The target is a cysteine-rich secretory protein family protein from Paracoccus, possibly a single domain of it: MSHRKLTPALFALTALAACQAPITFPGQADQIGAARDTVLAACTADAPAAERMAFAVNEARQQRGKTLLQGDETLALIAQSHACDMLATGRATVAGSDGSNVVDRARRAEYDRCGVAQLVAVGGTPEGTVAGWLASDQHRVELLEQGARDFGVGVTRDANGRAWFSLVIGDTCR

The starting design is a 64-residue minibinder: MRYRVITRWVDPEGIVLISEVVMSEEQLEKLLKILDPGATVEITRLNDDDDDVDDEPLVIINEG

The binder's second strand pairs with a target strand at Q118 and V120. Its side chains reach the target's A92, V94 and V102 on one side, and the helical region from G132 to E142 on the other. Residues numbered up to 64 below are the binder's, and all higher numbers are the target's.

Every structure and effect described here comes from computer prediction, not measurement. Each variant is compared with the parent, the best design up to that point.

## Positions 20 and 36

Binder E20 rests on target V94 and V102 and hydrogen-bonds to the V102 backbone, while D36 bonds to S136, near the like-charged D137. What does E20A+D36L do?

The modelled interaction gets much weaker. A20 keeps V94 and the backbone pairing with Q118 but loses V102, and L36 touches S136 without bonding. The lost hydrogen bonds probably outweigh both the relief of charge repulsion and a new contact between L35 and Q138.

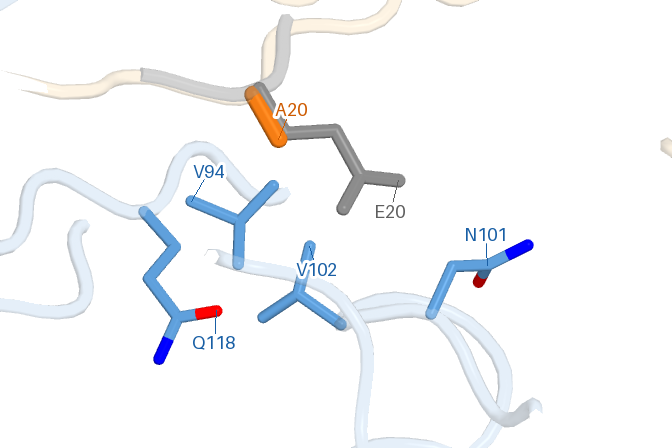
E20A beside target V94, V102 and Q118, with the old side chain gray, the new one orange and target residues blue. Throughout, dashed lines are the polar contacts of just the one model drawn; the discussion ignores those that don't recur across predictions.

## Positions 9, 23, 34 and 36

W9 and D36 contact target S136, I34 lies against D137, and M23 has no steady partner. How does W9S+M23N+I34K+D36Y fare?

It scores far below the parent, and the model cannot place it reliably. Losing the large ring and the hydrogen bond at S136 may be responsible, though the changes cannot be separated.

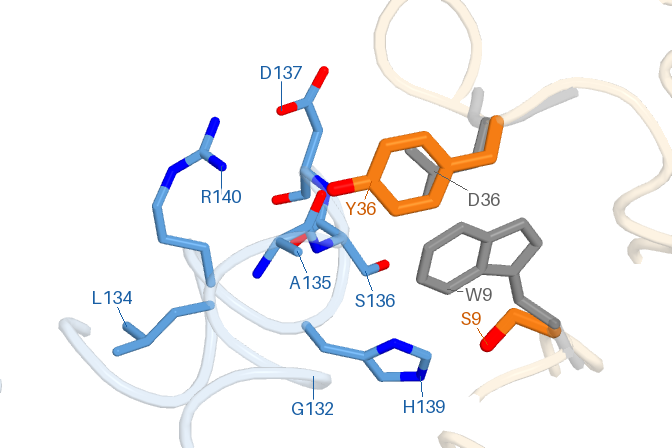
D36Y and W9S, overlaid on the parent's pose, near target S136 and D137.

## Positions 15, 18, 20 and 31

I15 grazes target V122, I18 nestles against A92, V94 and V120, E20 holds V102, and L31 meets Q138. What follows from I15A+I18R+E20A+L31F?

The variant badly underperforms in silico, with no dependable docking. A positive charge in a nonpolar patch and the loss of the glutamate are both plausible causes.

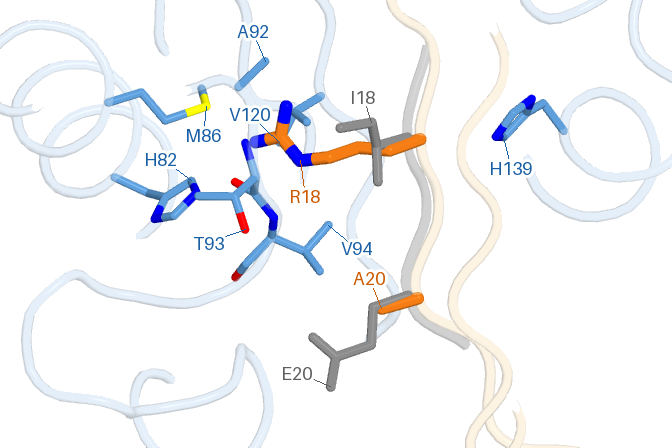
I18R and E20A, overlaid on the parent's pose, near target A92, V94 and V120.

## Positions 16, 23, 31 and 36

V16 brushes target V120 to V122, M23 makes no lasting contact, L31 leans on Q138, and D36 bonds to S136. Where does V16M+M23H+L31K+D36E land?

It falls far below the parent, and its placement is uncertain. Glutamate may be too long to reproduce the aspartate's bond, but any of the other changes could be at fault.

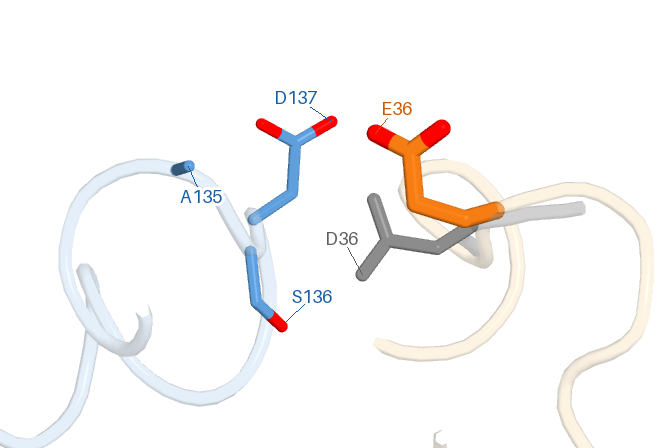
D36E, overlaid on the parent's pose, near target A135, S136 and D137.

## Position 18

I18 sits on the paired strand, against target A92, V94 and V120. What is the effect of I18K alone?

It is predicted to weaken binding sharply, leaving no trustworthy pose. The likely cost is burying a charge, which must shed water, among side chains that cannot pair with it.

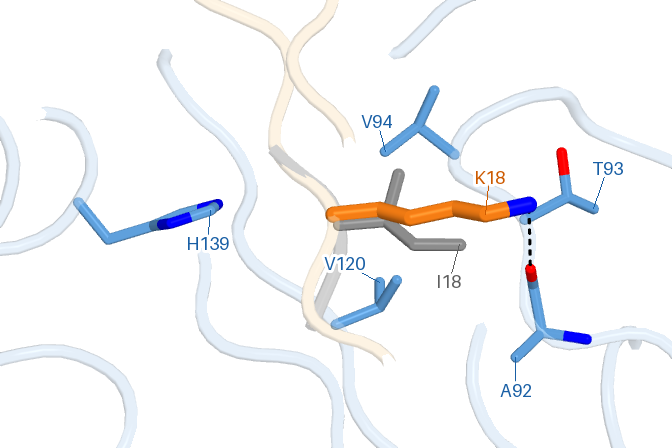
I18K with target A92, V94 and V120.

## Positions 15, 18, 20 and 31 again

I15 lies near target V122, I18 and E20 flank V94, and L31, in the binder's helix, touches Q138. What about I15Y+I18V+E20Y+L31P?

This variant scores far lower and has no settled position on the target. Proline may disrupt the helix while both central strand side chains are altered, so the blame cannot be assigned.

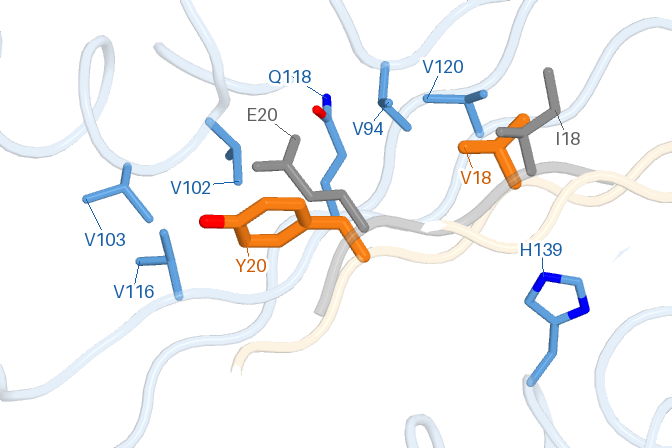
E20Y and I18V, overlaid on the parent's pose, near target V94, V102 and V120.

## Position 17

L17 lies against G132 and W133 in the target helix. How does its isomer compare, in L17I?

The modelled interaction gets far weaker, and no reliable complex emerges. Isoleucine branches closer to the backbone, so it probably fits less well over the glycine and tryptophan. Equal hydrophobicity does not guarantee an equal fit.

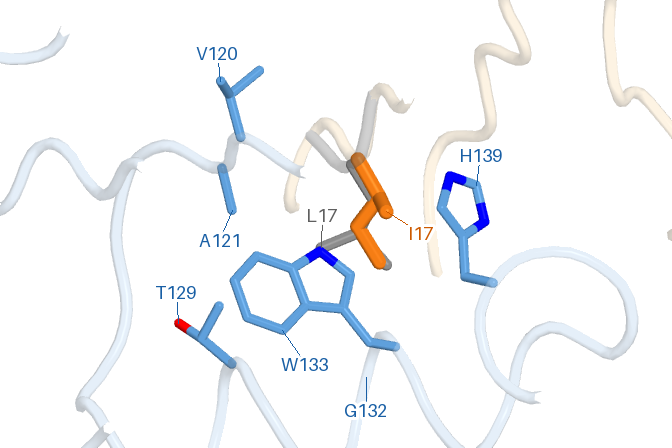
L17I with target G132 and W133.

## Positions 9 and 50

W9 rests on target S136, while D50, in a loop, has no regular contact. What happens with W9Y+D50L?

The pair outperforms the parent in silico and is carried forward. Y9 keeps S136, and L50 skims V103 and R107. Binder T7 gains a hydrogen bond to H139, and D49 a backbone hydrogen bond with R107. These small adjustments may explain the gain, but neither change is tested alone.

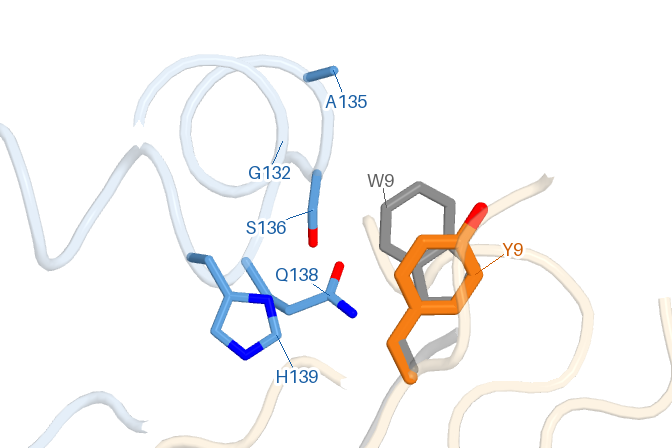
W9Y with target S136, Q138 and H139.

## A return to position 18

I18 still spans target A92, V94 and V120. What does removing one carbon with I18V do?

It scores below the parent. V18 keeps V94, V120 and the backbone bond but no longer reaches A92. Although binder V16 picks up A92 and S19 meets L119, the shorter side chain probably leaves the patch underfilled.

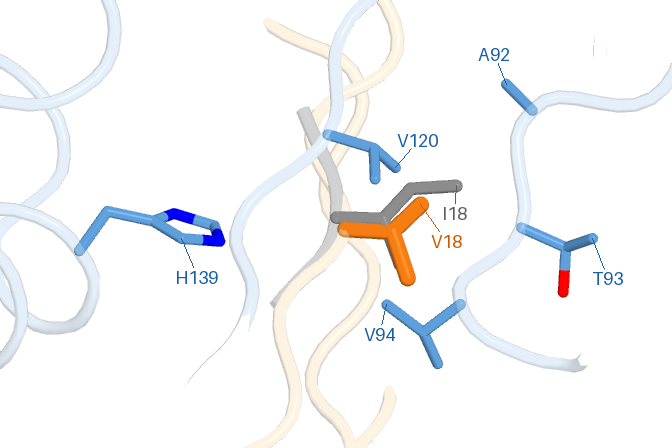
I18V with target A92, V94 and V120.

## Position 15

I15 only brushes target V122, G123 and G124. How does I15R fare?

The change is predicted to strengthen binding and joins the parent. R15 lies lightly against G128 and G132, and binder L35 gains contact with Q138. No salt bridge appears, and these contacts do not clearly explain the gain.

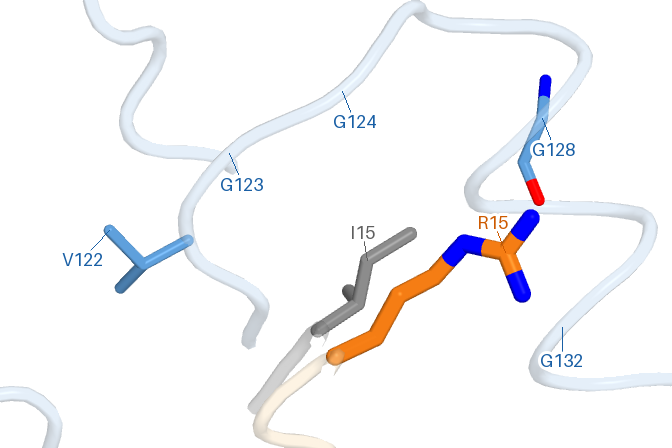
I15R with target V122, G123, G128 and G132.

## Positions 6, 17, 18 and 20

I6, I18 and E20 all touch target V94, and L17 covers G132 and W133. What comes of I6F+L17I+I18V+E20Q?

It underperforms heavily in silico, without a convincing pose. L17I and I18V have each scored lower alone and may suffice to explain this, so we learn little about F6 or Q20.

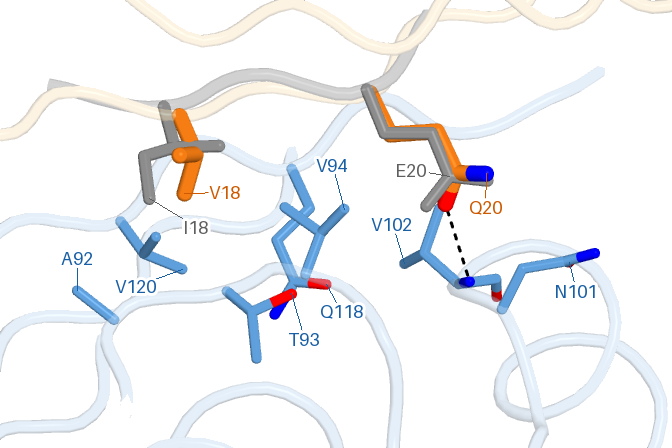
I18V and E20Q with target V94, V102 and V120.

## Positions 7, 27, 31 and 49

T7 and L31 touch target Q138, Q27 in the binder's helix has no steady partner, and D49 grazes R107. What does T7A+Q27R+L31I+D49N do?

The modelled interaction gets stronger, and this variant becomes the parent. R27 forms salt bridges with E142 and E145, I31 settles on V141, and N49 makes a backbone hydrogen bond with R107. A7 keeps only faint contacts, while binder R4 and R8 let go of N101 and A92. Charge pairing with the two glutamates is an appealing explanation, but no variant isolates it.

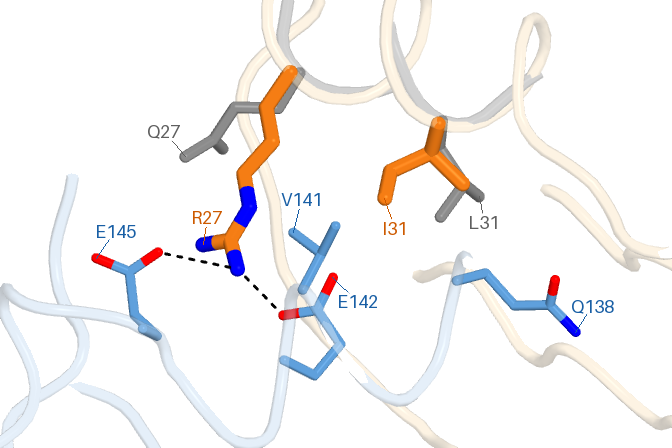
L31I and Q27R with target V141, E142 and E145.

## Positions 17 and 19

L17 covers target G132 and W133, and S19 hydrogen-bonds to H139. What is the result of L17I+S19K?

It scores far below the parent. I17 still touches both partners, and K19 gains several contacts, including a salt bridge with E142. However, the pose shifts, and binder L35 and D36 lose their hold on Q138. Added contacts apparently cannot offset a disturbed fit, though L17I alone could explain the drop.

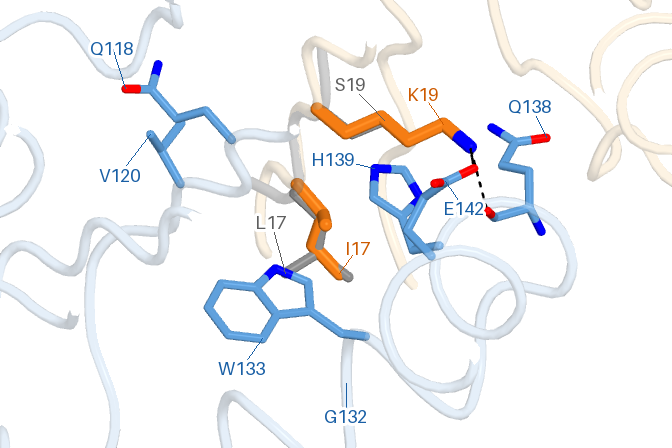
S19K and L17I with target W133, Q138, H139 and E142.

## Position 49

N49 has a backbone hydrogen bond with target R107. How does N49H compare?

It scores about level with the parent, which stays. H49 keeps the same bond, suggesting that the exact side chain matters little here.

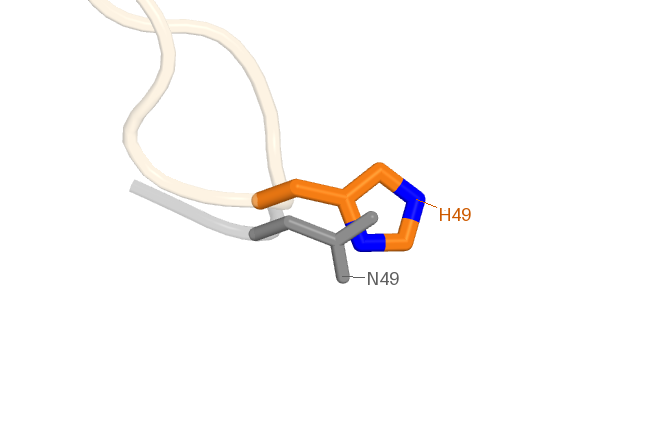
N49H, with no target residue close enough to be drawn.

## Positions 6 and 18

I6 touches target V94, and I18 covers A92, V94 and V120. What happens with I6V+I18Q?

Predicted binding is essentially unchanged, and the parent is retained. V6 still meets V94. Q18 gives up side-chain contact with V120 but lies along T93 and V94 and hydrogen-bonds to the backbone of A92 and V94. A neutral amide can apparently replace some nonpolar contact with bonds, provided I6V is not masking a cost.

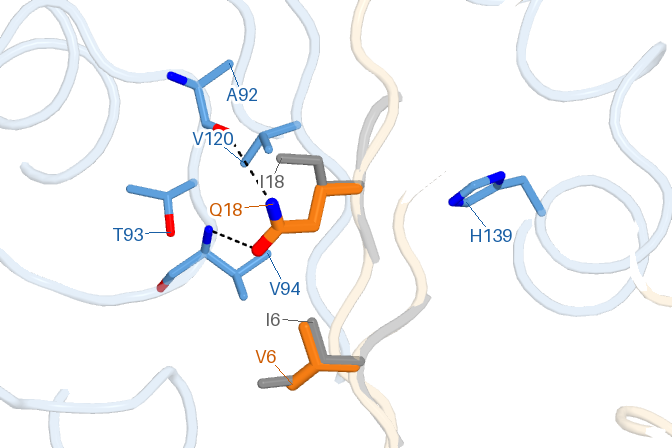
I18Q and I6V with target A92, T93 and V94.

## Positions 9, 18, 22 and 34

Y9 rests on target S136, I18 fills the patch around V94, V22 skims V103, and I34 meets D137. Where does Y9F+I18M+V22M+I34Y land?

The modelled interaction gets much weaker. M22 gains packing against V103 and Y34 a backbone hydrogen bond with Q138, but F9 loosens from S136 and D36 loses a bond to Q138. M18 leaves A92 and the V120 side chain without making glutamine's bonds. These losses probably dominate.

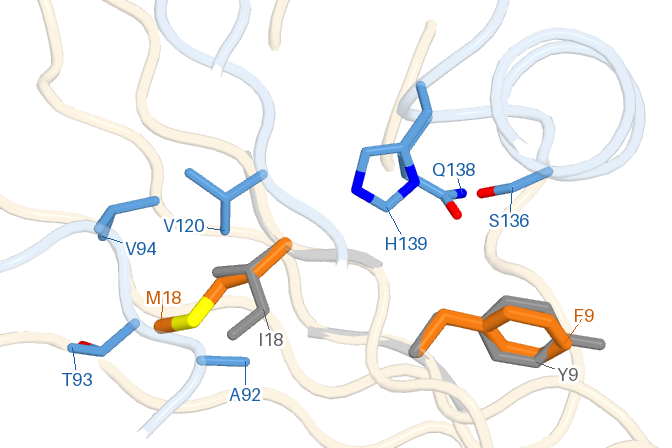
I18M and Y9F with target T93, V94, V120 and S136.

## Positions 18 and 20

I18 reaches target A92, and E20 bonds to the V102 backbone. What does I18V+E20A do?

It is predicted to weaken binding greatly. Both backbone bonds between the strands survive, but these side chains lose A92 and V102, and renewed contacts from binder R4 and R8 do not compensate. I18V alone cost less on an earlier parent, which suggests that E20A adds its own penalty.

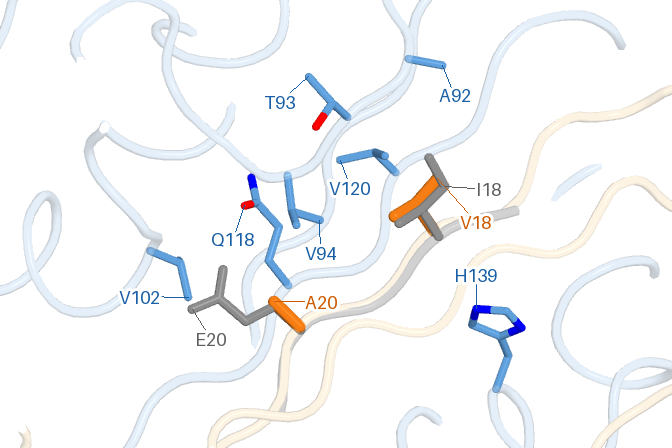
I18V and E20A with target A92, V94, V102 and V120.

## What the target wants

The best design carries T7A+W9Y+I15R+Q27R+L31I+D49N+D50L, scores far above the start and has a confidently predicted interface: MRYRVIARYVDPEGRVLISEVVMSEERLEKILKILDPGATVEITRLNDNLDDVDDEPLVIINEG

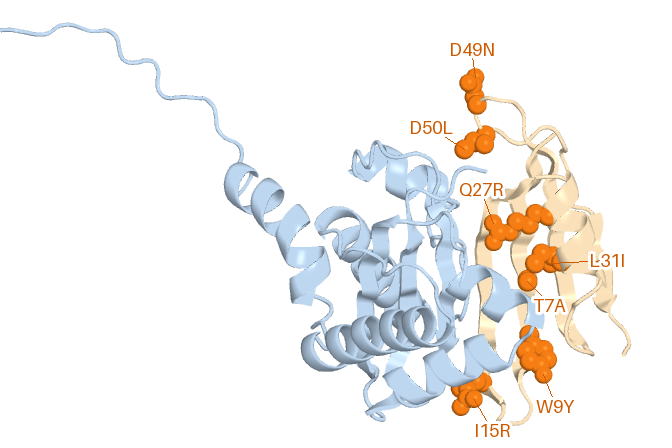
The final complex, with the target pale blue, the binder pale orange and side chains that differ from the start as orange spheres.

The predictions favor a binder strand paired with target Q118 and V120, with closely fitted side chains. They favor leucine at 17 against G132 and W133, and an uncharged residue at 18 that reaches A92, either isoleucine or perhaps glutamine. Glutamate at 20 appears to anchor the V102 backbone, while serine at 19 bonds to H139.

Around this core, the best-scoring design places tyrosine at 9 and aspartate at 36 by target S136, arginine at 27 against E142 and E145, and isoleucine at 31 on V141, although these were changed only in combination. Arginine at 15 is favored on its own, and position 49 accepts asparagine or histidine.

The predictions argue against isoleucine at 17 and against valine or a positive charge at 18. Every variant replacing E20 or D36 also scores far lower, though always with other changes, so both are best kept.